Designing a minibinder for a transposase InsH N-terminal domain-containing protein

The target is a transposase InsH N-terminal domain-containing protein from Eubacteriales, and the sequence shown may be just one domain of it.

Target sequence: MYSIDNQLKIEDFIFPYGELNQNNRWVKLTKIIPWNKFEARYAQKFINNGRPLKPFRIVLGSLIIKQKLNYSDRDTVEAIAENPYLQYFIGLKEFQH

Starting binder sequence: DEEKLELLIELLDIFMEIIEDLKRRRKESDDEERRERYRRMMRFLKDALKVLENTDNEDVRQLARKFLRFVLSGKGEEEEEEEEEEEEE

A model of the two together, with the target as the first chain:
């Protein structure tokens, strides 16, 4: 089970196959998005449903990725699975295959 | 700084595009449950714009405020049911 960190920094992201570029556009976007503030608001809206939901950063991050790349839902999922920058963007602490 | 402003402008544009896509999907869907999910997601994105309006950067706050007024104005006649949002809080 992987964990999500809304304050994850790129240097803390575990990628075993090399060094990730801090100038990458997704890394820069990650730094400006107030993930903690968004998550607090999101959780408040869905508390009345009484159900645990996917971590907010994954949900919002996937929507942003899909829109920016103009991908289908399926292509977006596959891109995230193959791209460490996208995994970092949605809050994964280490590269997952 | 200028790079941070450019990134935030890009993020705001992406949010606007997602909202427009959700509007289109809502109009095209025959499934009421799906339409309600799209409506809830659009409301969430409008709230996210409000969060960006409260950032430390004054230029970003002004842009987010302008986008919020544009989104709300464009939905004024159909979406004047903003009082219904109070029931979901």
């Amino acid at each position: 089970m992987y964990s999500i960190d809304n304050q994850l920094k790129i240097e803390d992201f575990i990628f075993p196959y090399g060094e990730l570029n801090q100038n990458n556009r997704w890394v820069k976007l990650t730094k400006i998005i107030p993930w903690n503030k968004f998550e607090a608001r999101y959780a408040q809206k869905f508390i009345n449903n009484g159900r645990p939901l996917k971590p907010f950063r994954i949900v919002l991050g996937s929507l942003i990725i899909k829109q920016k790349l103009n991908y289908s839902d399926r292509d977006t999922v596959e891109a995230i699975a193959e791209n460490p920058y996208l995994q970092y963007f949605i809050g994964l602490k280490e590269f997952q295959h | 700084d200028e790079e941070k402003l450019e990134l935030l402008i890009e993020l705001l544009d992406i949010f606007m595009e997602i909202i427009e896509d959700l509007k289109r999907r809502r109009k095209e869907s025959d499934d009421e449950e799906r339409r309600e999910r799209y409506r809830r997601m659009m409301r969430f994105l409008k709230d996210a714009l409000k969060v960006l309006e409260n950032t430390d950067n004054e230029d970003v706050r002004q842009l987010a405020r302008k986008f919020l007024r544009f989104v709300l104005s464009g939905k004024g006649e159909e979406e004047e049911e903003e009082e219904e949002e109070e029931e979901e809080e």

All structures and binding effects described here are predicted by computation, not measured in a laboratory.

1. The first variant changes the binder at four positions: Glu10Lys, Met41Ser, Val51Ala and Glu89Tyr. Glu10 forms salt bridges with the target's Arg25 and Lys68, Met41 rests against its Leu63, and Val51 meets its Lys37 and Phe38, while Glu89 has no lasting contact. Do these changes hurt or help binding? They hurt, and the predicted loss is large. The variant finds no reliable position on the target. Lysine brings a positive charge to a positive patch, and serine and alanine offer less nonpolar surface, so there are several plausible causes that cannot be separated. The starting design remains the incumbent, the best so far.

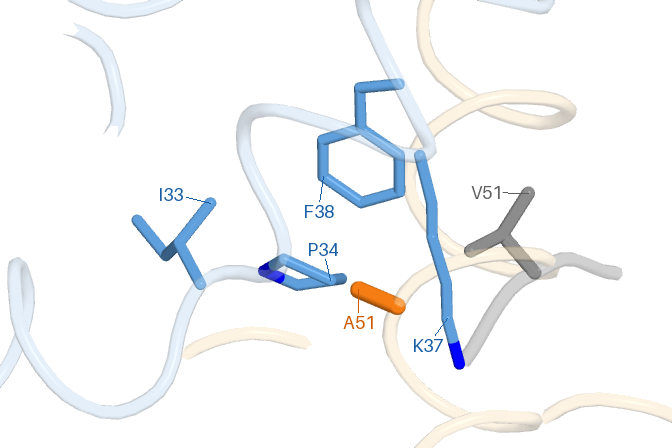
Val51Ala, with the variant laid onto the earlier design's pose, shows the old side chain in gray, the new one in orange and the target's Ile33, Pro34, Lys37 and Phe38 in blue. These views use one predicted model apiece and draw its polar contacts as dashes; the text follows the consensus of the predictions, so the two can differ.

2. In the binder's first helix, Phe15 lies against the target's Phe38, Leu60 and Ile64, and Ile18 against its Leu63, Ile64 and Gln67. Should Phe15Asp with Ile18Trp be avoided? Yes, predicted binding drops, and the incumbent stays. No trustworthy arrangement of the complex emerges. Burying aspartate among oily side chains is probably costly, and tryptophan may be too bulky for the space isoleucine fills, though either could be responsible.

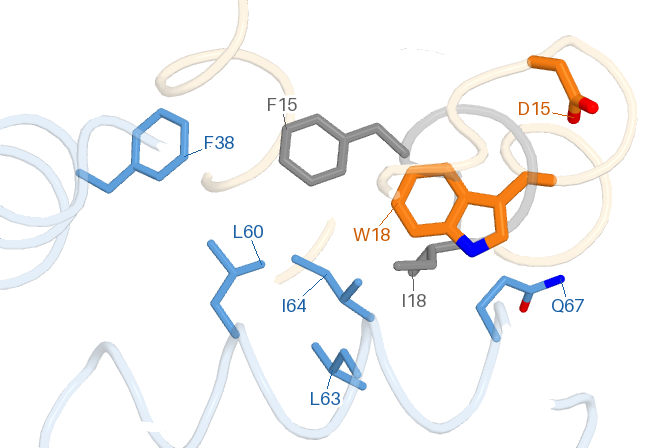
Phe15Asp and Ile18Trp are laid onto the earlier design's pose beside the target's Phe38, Leu60, Leu63, Ile64 and Gln67.

3. This variant combines Leu7Val, Glu17Asp, Ile18Val and Phe44Arg. The binder's Leu7 touches the target's Arg25, Lys28, Leu29 and Ile32, and Glu17 hydrogen-bonds to its Gln67. Ile18 sits by the target's Leu63, Ile64 and Gln67, and Phe44, in the second helix, meets its Tyr42 and Phe56. Is complex formation favoured or disfavoured? The prediction is that it is disfavoured, so nothing is kept. The binder's placement becomes uncertain. The shorter side chains may leave gaps, and arginine may sit poorly on a largely nonpolar patch, but no single change can be blamed.

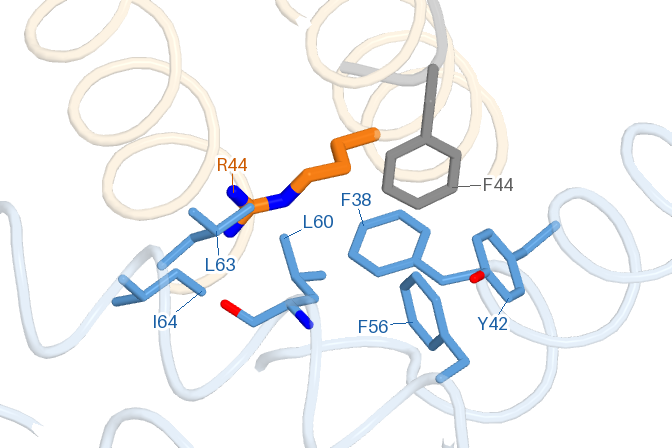
Phe44Arg is laid onto the earlier design's pose near the target's Phe38, Tyr42, Phe56 and Leu60.

4. The binder's Leu8 contacts the target's Ile32, and its Leu52 contacts the target's Pro34 and Phe38. Does a variant with Leu8Met and Leu52Met retain less affinity than the incumbent? No, it is predicted to hold more, and it becomes the new incumbent. Both methionines keep the partners the leucines had, while binder Phe15 loses touch with target Leu60 and binder Asp47 fits less closely against target Arg41. Flexible methionine may mould itself better to this surface, but the contacts do not explain the gain or show which change supplies it.

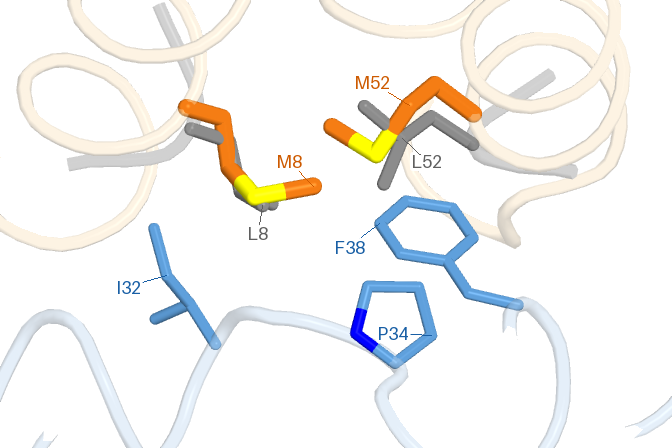
Leu52Met and Leu8Met appear with the target's Ile32, Pro34 and Phe38.

5. Lys46 lies in the binder's second helix and has no persistent partner on the target. Which binds more strongly, the Lys46His variant or the incumbent? Neither, as they look about equivalent in the prediction, and Lys46 stays. Histidine also fails to engage the target, which probably explains why the swap matters so little.

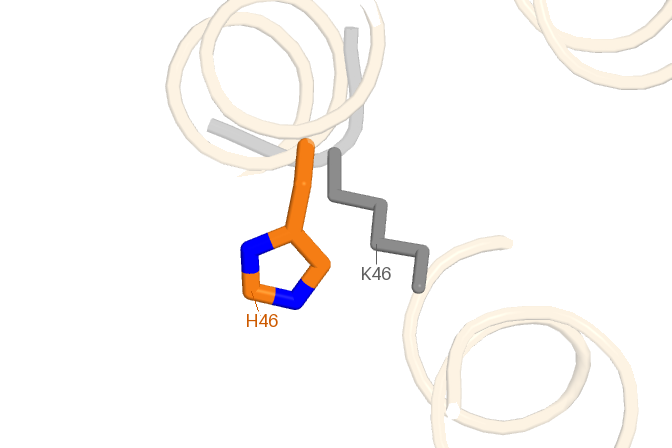
Lys46His is shown with no target residue close enough to draw.

6. Arg43, in the same binder helix, likewise makes no regular contact. Does Arg43Asn hurt or help binding? Neither, according to the model, and the change is set aside. Asparagine only grazes the target's Lys45, apparently too lightly to matter.

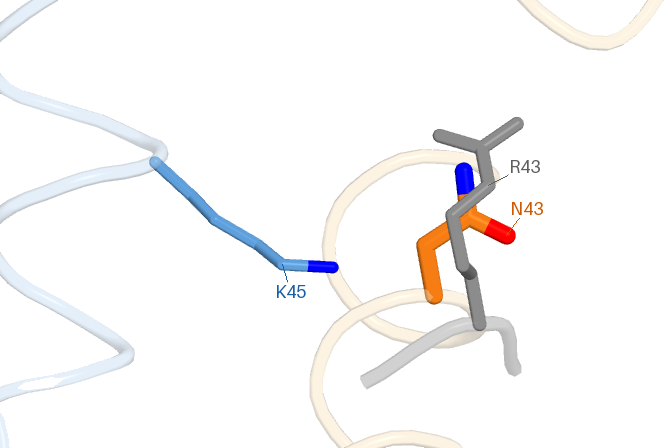
Arg43Asn is shown near the target's Lys45.

7. In the incumbent, Leu7 nestles against the target's Lys28, Leu29 and Ile32. Should Leu7Ala be avoided? Yes, computed binding drops, and leucine is retained. With this change alone, the binder no longer settles convincingly on the target. Alanine's methyl group probably cannot cover the nonpolar patch that leucine reaches, which suggests that position 7 anchors this end of the first helix.

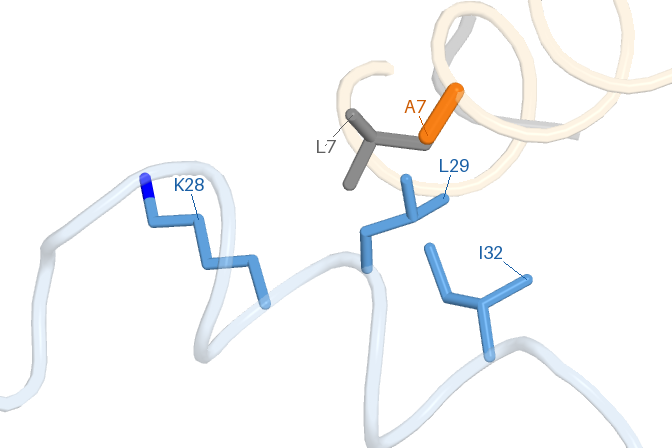
Leu7Ala faces the target's Lys28, Leu29 and Ile32.

8. Glu83 and Glu84 belong to the binder's acidic fourth helix, and neither keeps contact with the target. Do Glu83Leu and Glu84Asp favour or disfavour complex formation? Neither, since predicted formation is about the same, and the incumbent stands. The new residues also stay clear of the target. Elsewhere, binder Phe44 picks up a contact with target Phe46, without evident benefit.

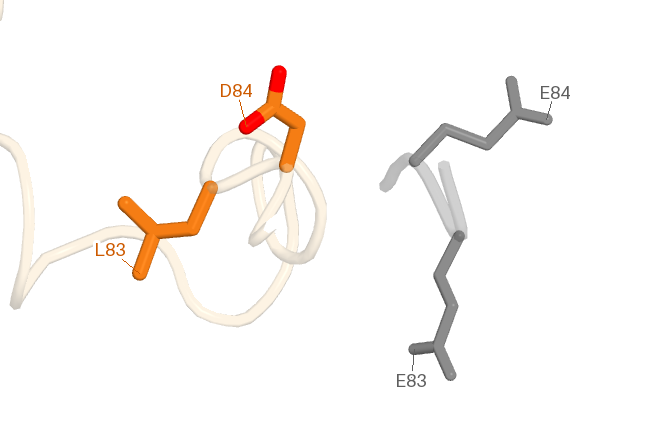
Glu83Leu and Glu84Asp are shown with the old binder laid onto the new pose and no target residue near enough to draw.

9. Near the start of the binder, Glu3 lies along the target's Lys28 and forms a salt bridge with it. Does the Glu3Ser variant retain less affinity than the incumbent? Yes, it is expected to retain less, so Glu3 stays. Serine makes no lasting contact with the target. Being short and uncharged, it cannot replace the charge pairing, which seems to count even at the edge of the interface.

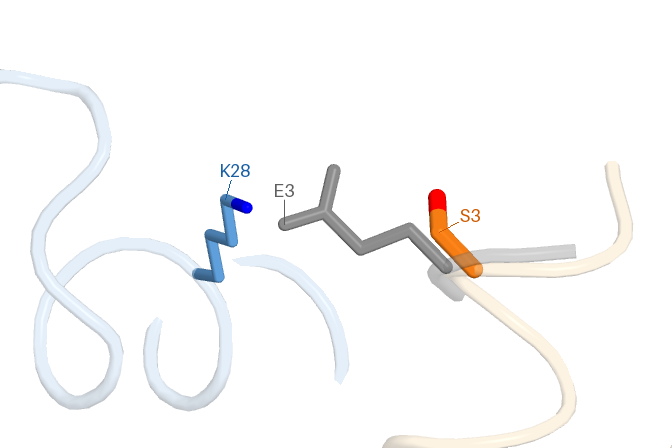
Glu3Ser is shown beside the target's Lys28.

10. The binder's Glu10 now pairs with the target's Lys68, and its Phe44 touches the target's Tyr42, Phe56 and Leu60. Which binds more strongly, a variant with Glu10Asp and Phe44His or the incumbent? The incumbent does in the prediction, and it keeps its place. Asp10 loses the salt bridge, while His44 stays with Tyr42 and Phe56 but gives up Leu60. Aspartate has the same charge as glutamate but is a carbon shorter, so lost reach is a plausible cause, although the histidine may also contribute.

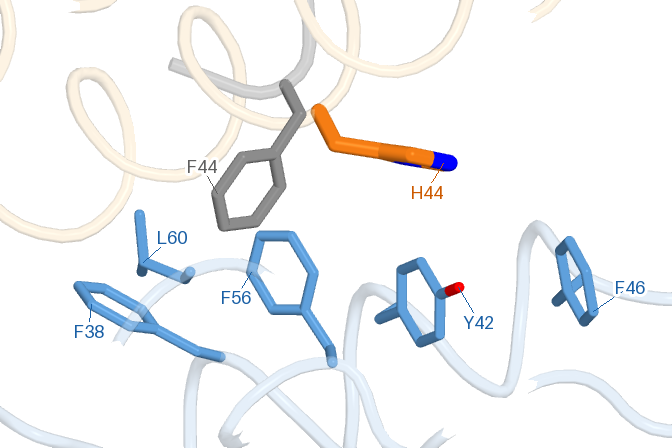
Phe44His sits among the target's Phe38, Tyr42, Phe46, Phe56 and Leu60.

11. The binder's Glu17 leans on the target's Gln67 and hydrogen-bonds to it, whereas Glu83 is away from the interface. Do Glu17Lys and Glu83Leu together hurt or help binding? They are predicted to help, and both pass into the new incumbent. Lys17 still lies against Gln67 but without the hydrogen bond, and Leu83 finds no partner. Since Glu83Leu made little difference in variant 8, lysine is the likelier contributor, though it is not tested alone. The contacts offer no clear reason for the gain, but they suggest that the hydrogen bond is dispensable.

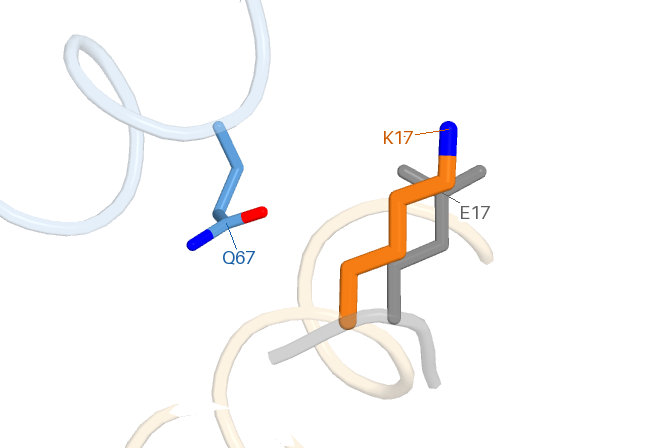
Glu17Lys is shown next to the target's Gln67.

12. This variant alters the binder's second helix with Arg39Phe, Met41Gln, Arg43Asn and Phe44His. Neither arginine holds on to the target, while Met41 touches its Val59 and Leu63, and Phe44 its Phe38, Tyr42 and Phe56. Should this combination be avoided? No, it boosts predicted binding, and all four changes enter the incumbent. Gln41 keeps Leu63, His44 keeps Tyr42 and Phe56, and Phe39 and Asn43 have no firm partners.

The surroundings shift too. Binder Leu7 and Leu45 gain contact with target Leu29 and Leu60 respectively, while binder Lys50 comes near the like-charged target Arg41. Binder Arg25 loses a salt bridge to target Asp73, and binder Arg40 leaves target Phe46. The helix may be seating itself better, but no single change can take the credit. Histidine is evidently tolerated at position 44 here, which points to Glu10Asp as the likelier problem in variant 10.

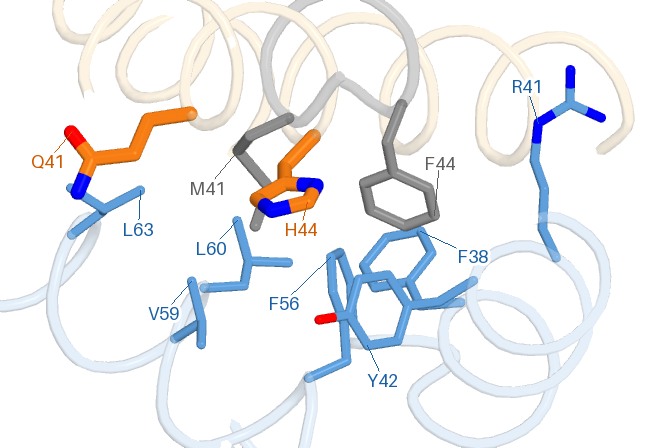
Phe44His and Met41Gln appear with the target's Phe38, Tyr42, Phe56, Val59, Leu60 and Leu63.

13. The next changes are Leu7Ser, Lys17Leu, Asp47Gln and Val51Ser. The binder's Leu7 meets the target's Lys28, Leu29 and Ile32, and Lys17 meets its Gln67. Asp47 forms salt bridges with the target's Arg41 and Lys45, and Val51 rests on its Lys37, Phe38 and Arg41. Is complex formation favoured or disfavoured? It is strongly disfavoured in the prediction, and the incumbent is unchanged. No dependable bound structure is found. Small, polar serines probably strip away nonpolar contact at positions 7 and 51, echoing the effect of Leu7Ala, but the share of each change is unknown.

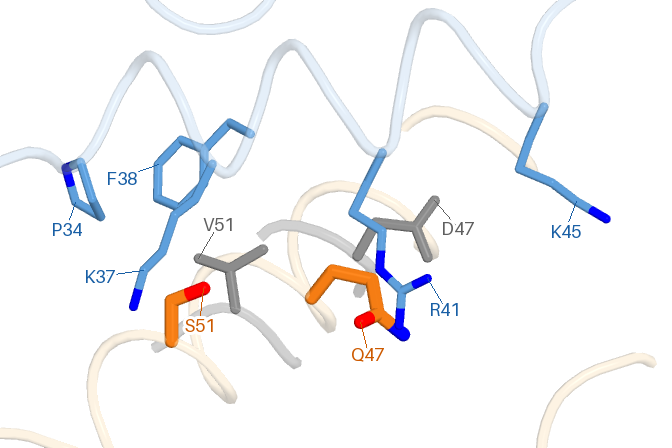
Val51Ser and Asp47Gln are shown with the target's Pro34, Lys37, Phe38, Arg41 and Lys45.

14. The binder's Glu84 still makes no sustained contact. Does the Glu84Asp variant retain less affinity than the incumbent? No, computed affinity is about the same, and the change is not adopted. Aspartate preserves the charge and also stays off the target, so there is little reason for binding to shift.

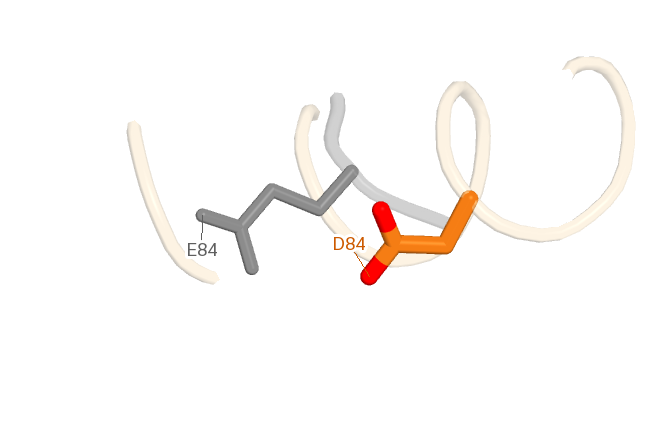
Glu84Asp is shown with the old binder laid onto the new pose and no target residue within drawing range.

15. The binder's Asp47 lies against the target's Arg41 and Lys45 and forms salt bridges with both. Which binds more strongly, the Asp47Ala variant or the incumbent? The variant is predicted to be stronger, and it takes over as the incumbent. Ala47 gives up the salt bridges and tucks against the target's Arg41 and Tyr42. Binder Asn43 and His44 gain contact with target Phe46 and Val59 respectively, and binder Arg25 regains its salt bridge to target Asp73. Meanwhile binder Leu7 loses target Leu29, and binder Met52 loses target Pro34. Alanine is small, favours helices and sheds water more readily than aspartate, so it may let the second helix settle closer, outweighing the lost charge pairs.

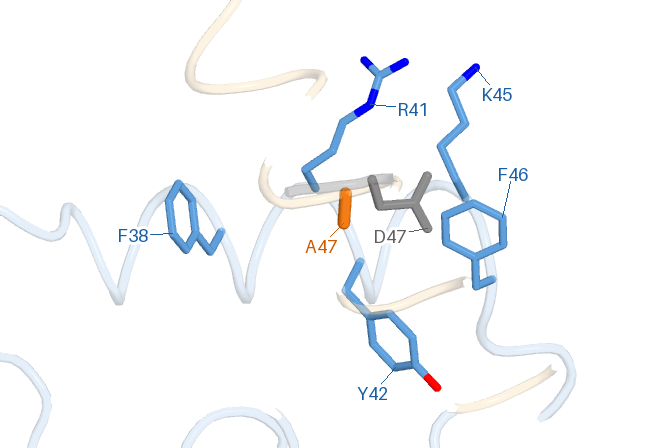
Asp47Ala faces the target's Phe38, Arg41, Tyr42, Lys45 and Phe46.

16. Asp59 and Val60 sit in the binder's third helix, without stable contact with the target. Do Asp59Arg and Val60Ile hurt or help binding? Neither, as the modelled result is about level, and the incumbent stays. Both replacements remain outside the interface, which probably explains this. A salt bridge appears between binder Glu81 and target Arg41 but brings no clear advantage.

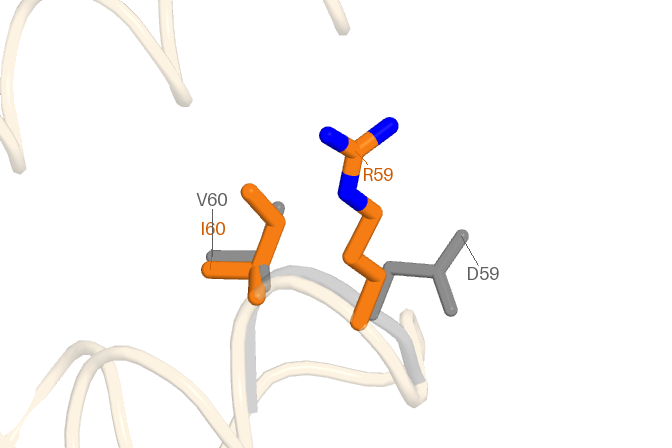
Asp59Arg and Val60Ile are shown with no target residue close enough to include.

17. The binder's Leu7 now touches the target's Ile32, while its Arg40 has no consistent partner. Should Leu7Met with Arg40Ser be avoided? Not necessarily, since the pair is predicted to be neutral, though it is not carried forward. Met7 reaches the target's Lys28, Leu29 and Ile32, Ser40 brushes its Tyr42, and binder Asp21 gains a salt bridge with target Lys66. Methionine seems to supply the nonpolar bulk that position 7 needs, but added contacts do not guarantee a better prediction.

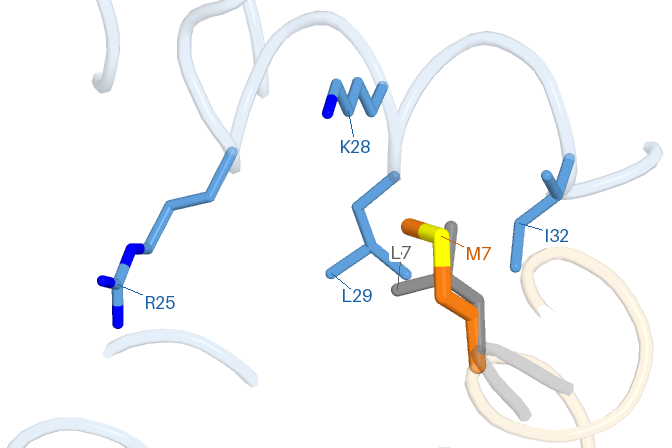
Leu7Met is shown with the target's Arg25, Lys28, Leu29 and Ile32.

The best design overall is variant 15, which carries Leu8Met, Glu17Lys, Arg39Phe, Met41Gln, Arg43Asn, Phe44His, Asp47Ala, Leu52Met and Glu83Leu. It is predicted to bind far better than the starting design, and its interface is modelled with confidence.

Final binder sequence: DEEKLELMIELLDIFMKIIEDLKRRRKESDDEERRERYFRQMNHLKAALKVMENTDNEDVRQLARKFLRFVLSGKGEEEEEELEEEEEE

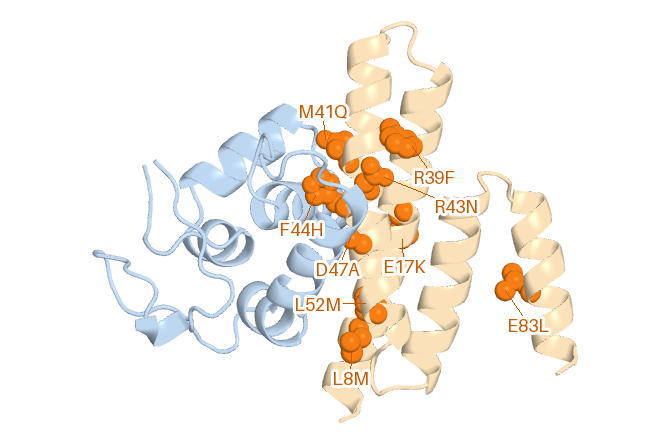
The whole final complex shows the target in pale blue, the binder in pale orange and the side chains that differ from the start as orange spheres.

The predictions favour a binder that covers the target's nonpolar surface with two helices. On the first, position 7 needs a sizeable nonpolar side chain, leucine or methionine, against target Ile32. Binder Leu11, Ile14, Phe15 and Ile18 continue this strip across target Ile33, Phe38, Leu60, Leu63 and Ile64, although Leu11 and Ile14 are never varied and the other two change only in combinations. Alongside it, glutamates at positions 3 and 10 are favoured for reaching target Lys28 and Lys68, and lysine is accepted at position 17, beside target Gln67.

On the second helix, the predictions favour a small, uncharged alanine at position 47, against target Arg41 and Tyr42. Nonpolar Leu45, Ala48, Val51 and Met52 cover target Leu60 and Phe38, while the more polar Gln41 and His44, adopted as part of a group, fit against target Leu63 and the aromatic pair Tyr42 and Phe56.

The changes to avoid, on these predictions, are shrinking position 7 and removing the charge at position 3. Less certainly, because the evidence comes from combined changes, the same goes for shortening or reversing the charge of Glu10, putting a charge at position 15 or 44, resizing Ile18 and trimming Val51. Changes confined to the third helix or the acidic tail make little predicted difference.